The target was a cyclophilin-like domain-containing protein.

Target sequence: MSKKPILINRRALIAAGVATVLLPSLAKAQQGNEPAGQRRTDMKIRMTFGSQTMIATLYDNPSARDFYSMLPLDLTIEDFSSNEKIVHLPRKLTEEGSGPFENEQPYDLCYFKSWGNLALFCAPYEHTGLIRLGRFDEGYEALHIRGEFPVRIEPVR

Starting minibinder: SAEENDEIIRSAAKKALKMLKEKPDKDGVERYLSMVKFIGTEGLSPEAKEYIKILEEIYKKLQ

A model of the two together, with the target as the first chain:
């Protein structure tokens, strides 16, 4: 039951072996950015509402490909919370291969399985019930604009 | 602002309750309560707090 911080700073001087130990830990943290089903692709989308334009890149997973195959779409973007906008889809996406994920970040583009909506985050969130489809690259400041608007979603290229 | 948060919490509760009329929806209730946790409850109206209480009770029953 002892939580003594005895082993603290062995890293200072680092024989080659100690450096090797540190490298695996750092590499693991960096690898967490590209887990299976979250590799970036050339599937880019443009979302336009009002005078705003946002660009997102989709991941290589079945749900993201299913979403991309439905485009273009003319739907409605609305507020769900101060940190999230949503867009209800005309049908549910496949959930094939979906599962828990980590490293939830602002400006992730997700899909909420239960309600069949896109979930567009502009702050930290929890992944429960979500599939991460991709991530916004440009224009995501628009997510802070409150209101309900017609939105067009279309492939780029 | 507390007024904006109050409206968000009430509006999201109505959406979650509408889905619950159609089927058990543990994930939708969890998502609502996660949003409430992020926003916080300071300064909310009694009505907004009552919605939170209702959805918390439903969550317990869905466990």
């Amino acid at each position: 039951m002892s939580k003594k911080p005895i082993l603290i700073n062995r890293r200072a001087l680092i024989a080659a072996g100690v450096a090797t130990v540190l490298l695996p830990s750092l590499a693991k943290a960096q690898q967490g950015n590209e887990p299976a089903g979250q590799r970036r692709t050339d599937m880019k989308i443009r979302m336009t509402f009002g005078s705003q334009t946002m660009i997102a890149t989709l991941y290589d997973n079945p749900s993201a490909r299913d979403f991309y195959s439905m485009l273009p779409l003319d739907l409605t973007i609305e507020d769900f919370s101060s940190n999230e906008k949503i867009v209800h889809l005309p049908r549910k996406l496949t959930e094939e291969g979906s599962g828990p994920f980590e490293n939830e970040q602002p400006y992730d583009l997700c899909y909420f399985k239960s309600w069949g909506n896109l979930a567009l985050f502009c702050a930290p969130y929890e992944h429960t019930g979500l599939i991460r489809l991709g991530r916004f690259d440009e224009g995501y400041e628009a997510l802070h604009i409150r209101g309900e608007f017609p939105v067009r979603i279309e492939p780029v290229r | 602002s507390a007024e904006e948060n109050d409206e968000i919490i009430r509006s999201a509760a109505k959406k979650a309750l509408k889905m619950l009329k159609e089927k058990p929806d543990k994930d939708g209730v969890e998502r609502y309560l996660s949003m409430v946790k992020f926003i916080g409850t300071e300064g909310l109206s009694p009505e907004a707090k009552e919605y939170i209480k209702i959805l918390e009770e439903i969550y317990k029953k869905l466990q």

All structures and binding outcomes here were computed, and none was measured.

## Mutant 1: R31K

R31, on the binder's second helix, had no assignable contacts because the starting design lacked a reliable pose. With R31K, the binder was predicted to bind better, and this mutant became the reference, the best design so far and the base for further edits. K31 lay against target F80 and F112 and formed a salt bridge with target E84. Lysine's slimmer tip probably fitted beside those rings better than arginine's broad guanidinium.

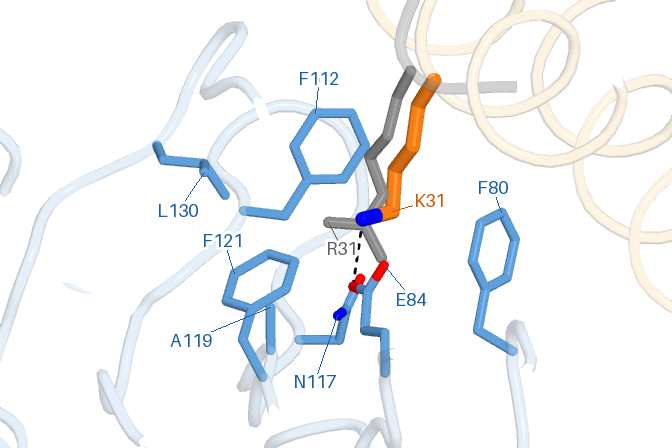
R31K near target F80, E84 and F112, with the old side chain gray, the new one orange and target residues blue. Dashes in these pictures mark polar contacts in a single prediction; the text follows the consensus of the predictions, so the two can differ.

## Mutant 2: A16K and K23R

Binder A16, in helix 1, rested on target W115, while K23, in the loop, sat near the like-charged target K92. The double mutant was modelled as a far weaker binder than the reference. It had no dependable pose. A long, charged residue at 16 may have crowded W115, but neither edit was tested alone.

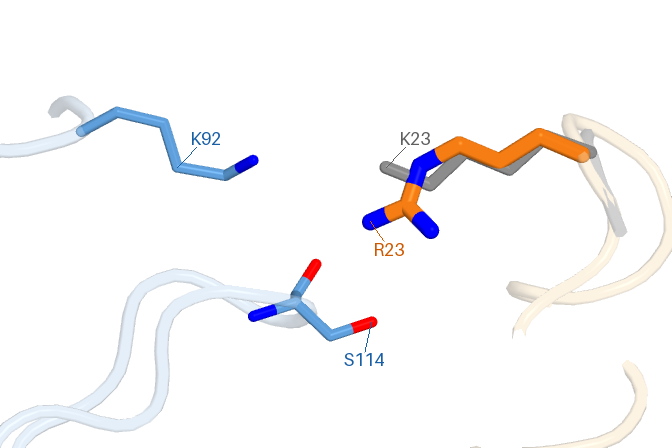
K23R overlaid on the reference pose, near target K92 and S114.

## Mutant 3: N5E

N5, in binder helix 1, made no consistent contact with the target. Once N5E was made, predicted binding was much poorer. The binder could no longer be placed reliably, which the contacts did not explain.

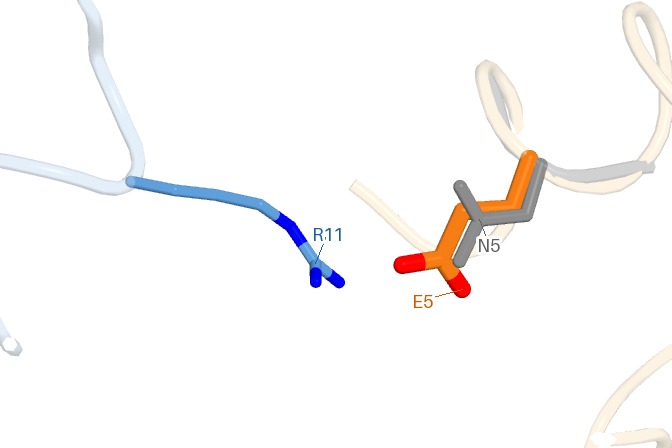
N5E overlaid on the reference pose, with target R11.

## Mutant 4: I39Y

I39, in binder helix 2, also lacked a regular target partner. Given I39Y, the binder was expected to bind about as before, and I39 stayed. The tyrosine only grazed target F80, S81 and R146, probably burying too little surface to matter.

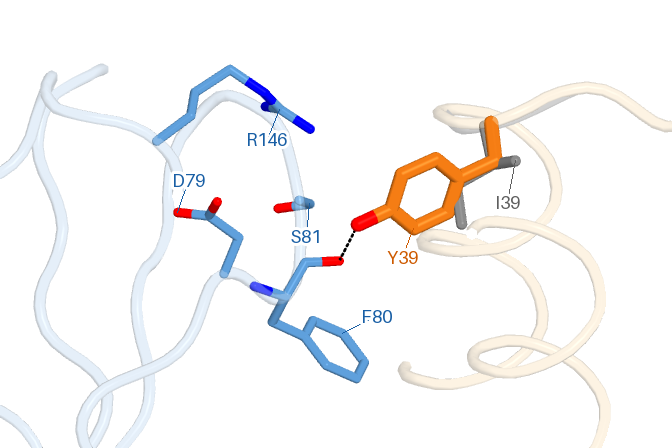
I39Y near target F80, S81 and R146, with the old binder overlaid on the new pose.

## Mutant 5: M19K and K31R

Binder M19, in helix 1, leaned on target W115, and K31 engaged target F80, F112 and E84. This variant was predicted to be a much weaker binder. No reliable pose emerged, echoing the starting design with its R31, although M19K could have contributed too.

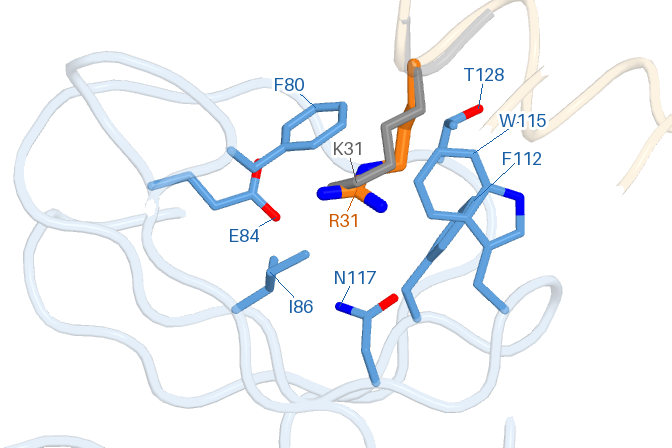
K31R overlaid on the reference pose, among target F80, E84, F112 and W115.

## Mutant 6: A12L

A12, in binder helix 1, sat against target F80. After A12L, computed binding was far poorer. The model found no convincing placement, suggesting that the space beside F80 admitted a methyl group but not a branched leucine.

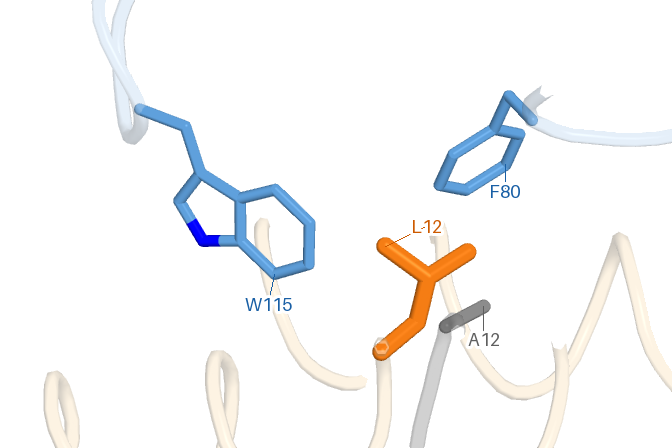
A12L beside target F80 and W115.

## Mutant 7: Y32F

Y32, in binder helix 2, brushed target F80. With Y32F, which removed only a hydroxyl, the binder was predicted to bind worse. F32 kept no consistent target contact, though losing so light a touch hardly explained the drop.

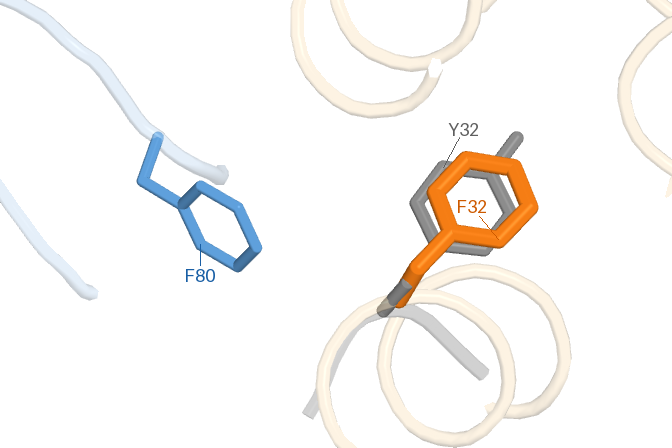
Y32F beside target F80.

## Mutant 8: I8E and K31H

Binder I8, in helix 1, lay against target R146, while K31 paired with target E84 beside F80 and F112. The mutant was modelled as a weaker binder than the reference. Its pose was uncertain. Histidine, shorter and mostly neutral, would probably lose the salt bridge, but its effect could not be separated from that of I8E.

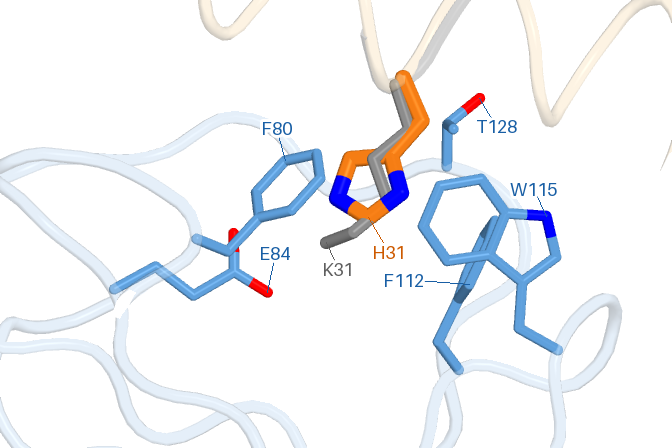
K31H overlaid on the reference pose, near target F80, E84 and F112.

## Mutant 9: E30N

E30, in binder helix 2, made glancing contact with target T128. With E30N in place, predicted binding was comparable, and the edit was not kept. N30 touched T128 just as lightly, so the charge seemed unimportant.

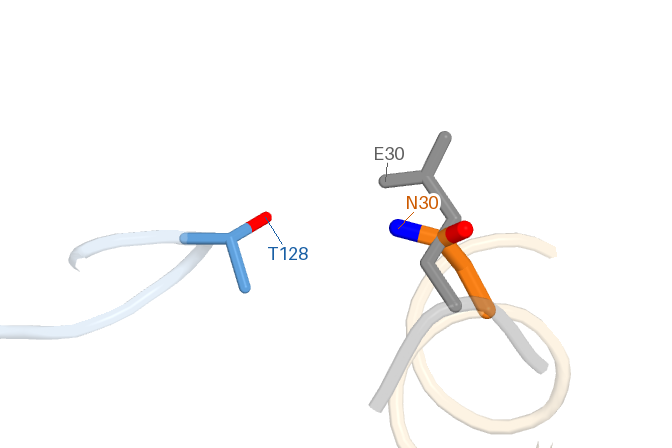
E30N beside target T128.

## Mutant 10: M19K

Binder M19 rested against target W115. Given M19K alone, the binder was expected to bind worse. K19 still lay on W115, and binder K31 now reached that ring too. Contact alone was apparently not enough: neutral methionine probably suited the indole better than lysine, whose charge is costly to shield from water.

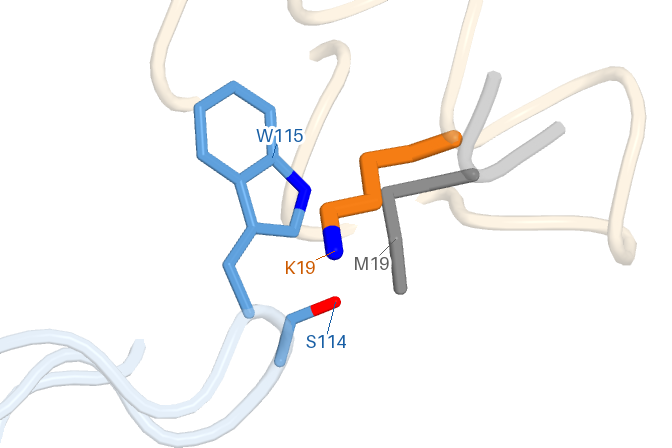
M19K near target S114 and W115.

## Mutant 11: I8F

Binder I8 had target R146 as its only partner. The I8F variant was predicted to be a far stronger binder and became the reference. F8 kept R146 and spread across target D79, F80, S81 and S82, while binder K31 gained contact with target W115. The broad ring likely covered surface that isoleucine could not reach.

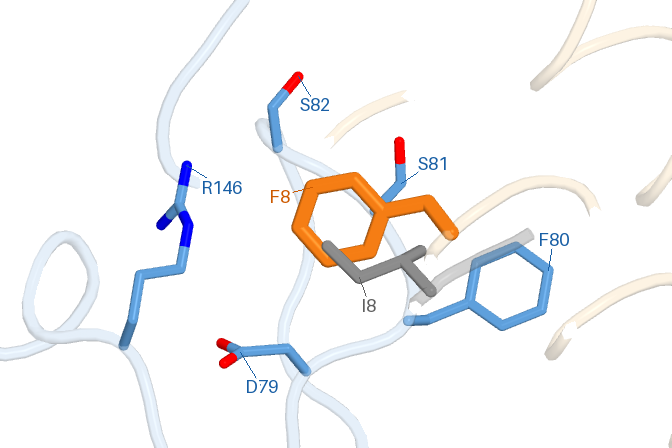
I8F with target D79, F80, S81, S82 and R146.

## Mutant 12: F38K

F38, in binder helix 2, lay against target N83. When F38K was made, computed binding was about the same, leaving the reference unchanged. K38 skimmed target N83, P124, Y125 and E126, suggesting an exposed edge that did not need an aromatic ring.

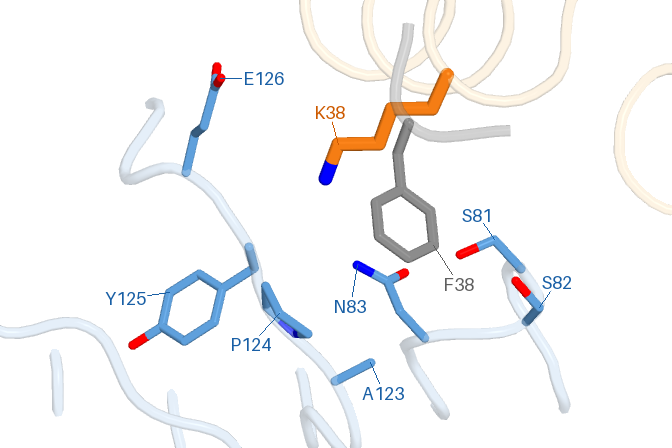
F38K near target N83, P124, Y125 and E126.

## Mutant 13: M35L and F38K

In binder helix 2, M35 contacted target F80 and S81, and F38 contacted target N83. With both edits, the binder was predicted to bind better, and both entered the reference. L35 sat against F80 alone, while K38 brushed target N83 and P124. Since F38K alone had been neutral, the gain probably came from the less flexible leucine fitting F80, although it may have depended on the pair.

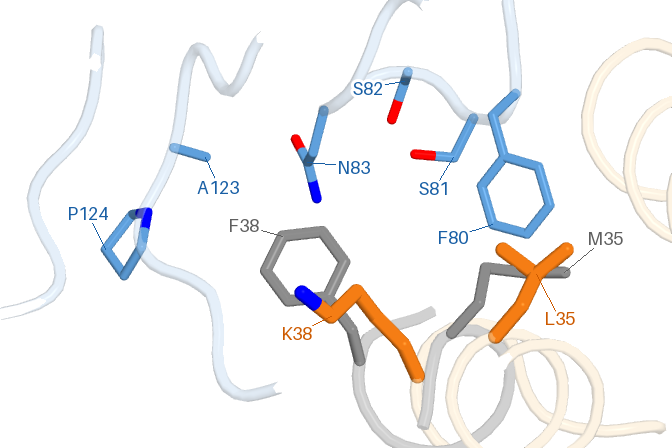
M35L and F38K near target F80, S81, N83 and P124.

## Mutant 14: L35H

Binder L35 rested on target F80. L35H was modelled as a far weaker binder than the reference. No trustworthy pose remained, probably because a polar imidazole was ill suited to a spot that had accepted nonpolar methionine and leucine.

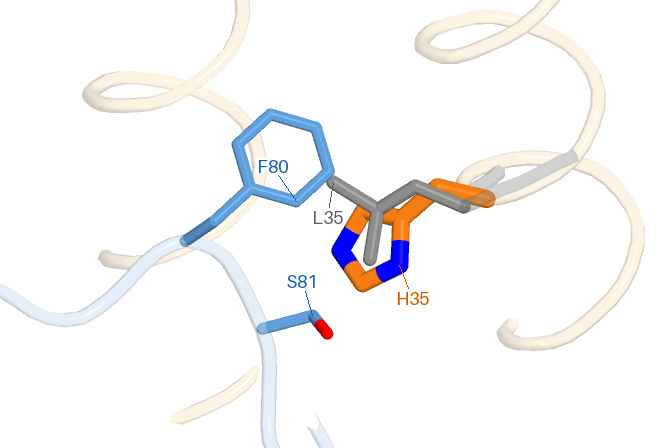
L35H beside target F80 and S81.

## Mutant 15: E4Y and K23L

Binder E4, early in helix 1, grazed target R146, and loop residue K23 lay near target K92. After these edits, predicted binding was much poorer. The binder had no reliable placement, despite the removal of a like-charge pairing. The contacts did not explain this or single out either edit.

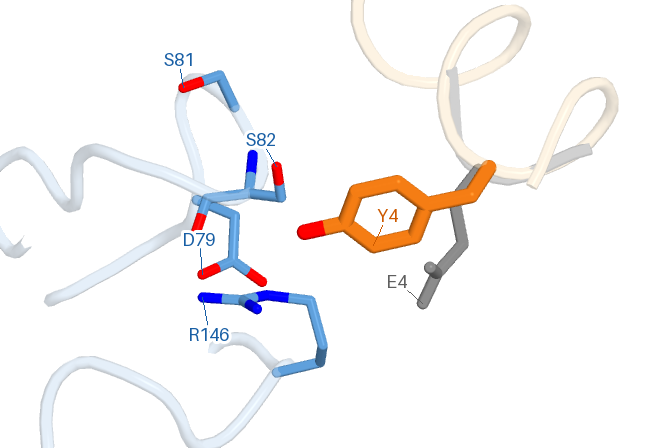
E4Y overlaid on the reference pose, near target D79, S81, S82 and R146.

## Mutant 16: F8I

In the current reference, binder F8 covered target D79 through S82. With isoleucine restored, the binder was expected to bind far worse. I8 only skimmed target F80 and R146, though binder L35 picked up target S81. This reversal supported the idea that the ring's wide coverage mattered.

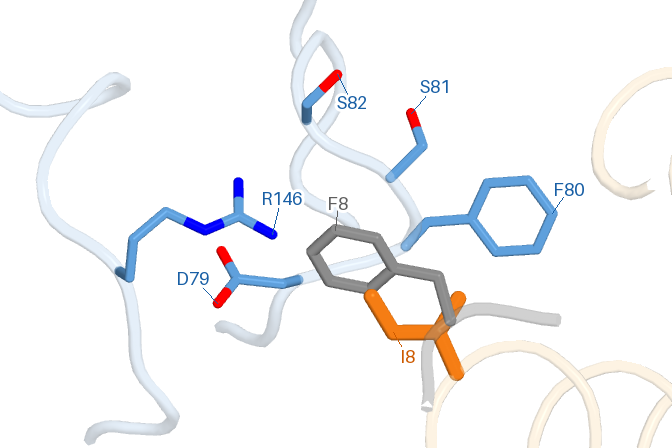
F8I with target D79, F80, S81, S82 and R146.

## Mutant 17: E30V

Binder E30 still lightly touched target T128. The E30V variant was predicted to be about as effective a binder as the reference, and E30 stayed. V30 had no lasting target contact, which, as with E30N, pointed to a peripheral position.

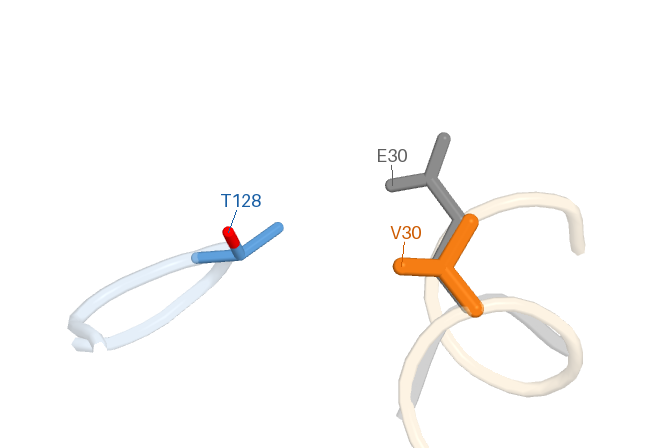
E30V beside target T128.

## Mutant 18: K15E and K31E

Binder K15, in helix 1, formed a salt bridge with target E78 and lay along target I86 and W115. Binder K31 paired with target E84 amid F80, F112 and W115. With both charges reversed, computed binding was far poorer. No dependable pose was found. Each new glutamate would have faced a target glutamate, making repulsion a likely cause, though their separate shares were unknown.

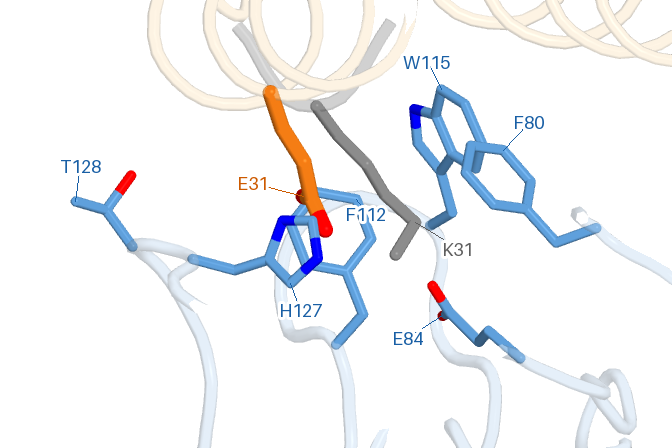
K31E overlaid on the reference pose, among target F80, E84, F112 and W115.

## What the predictions favored

The best design was mutant 13, carrying I8F, R31K, M35L and F38K. It had a confidently modelled interface and was predicted to bind far better than the start.

Final sequence: SAEENDEFIRSAAKKALKMLKEKPDKDGVEKYLSLVKKIGTEGLSPEAKEYIKILEEIYKKLQ

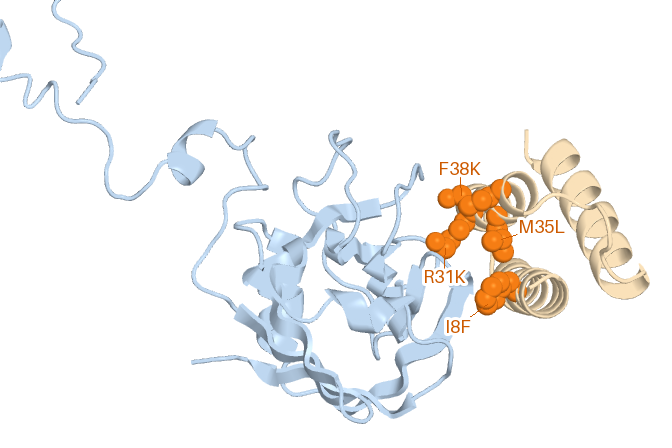
The final complex, with the target pale blue, the binder pale orange and side chains that differ from the start as orange spheres.

The predictions favored a binder that covered target F80 and W115 with nonpolar surface and met the nearby glutamates with lysines. Around F80, that meant an aromatic ring at binder position 8, a small alanine at 12 and a nonpolar residue such as leucine at 35. Binder A16 and M19 covered W115, and binder D25 hydrogen-bonded to target S114 and W115, although it was never edited. Binder K15 and K31 paired with target E78 and E84 while laying their carbon chains on hydrophobic side chains. At 31, even arginine was a poorer choice.

Binder positions 30, 38 and 39 tolerated the edits tried. The predictions argued against bulk at 12, a return to isoleucine at 8, lysine at 19, histidine at 35 and reversing both salt-bridging lysines. They also disfavored N5E and Y32F, so a residue with little target contact was not necessarily free to change.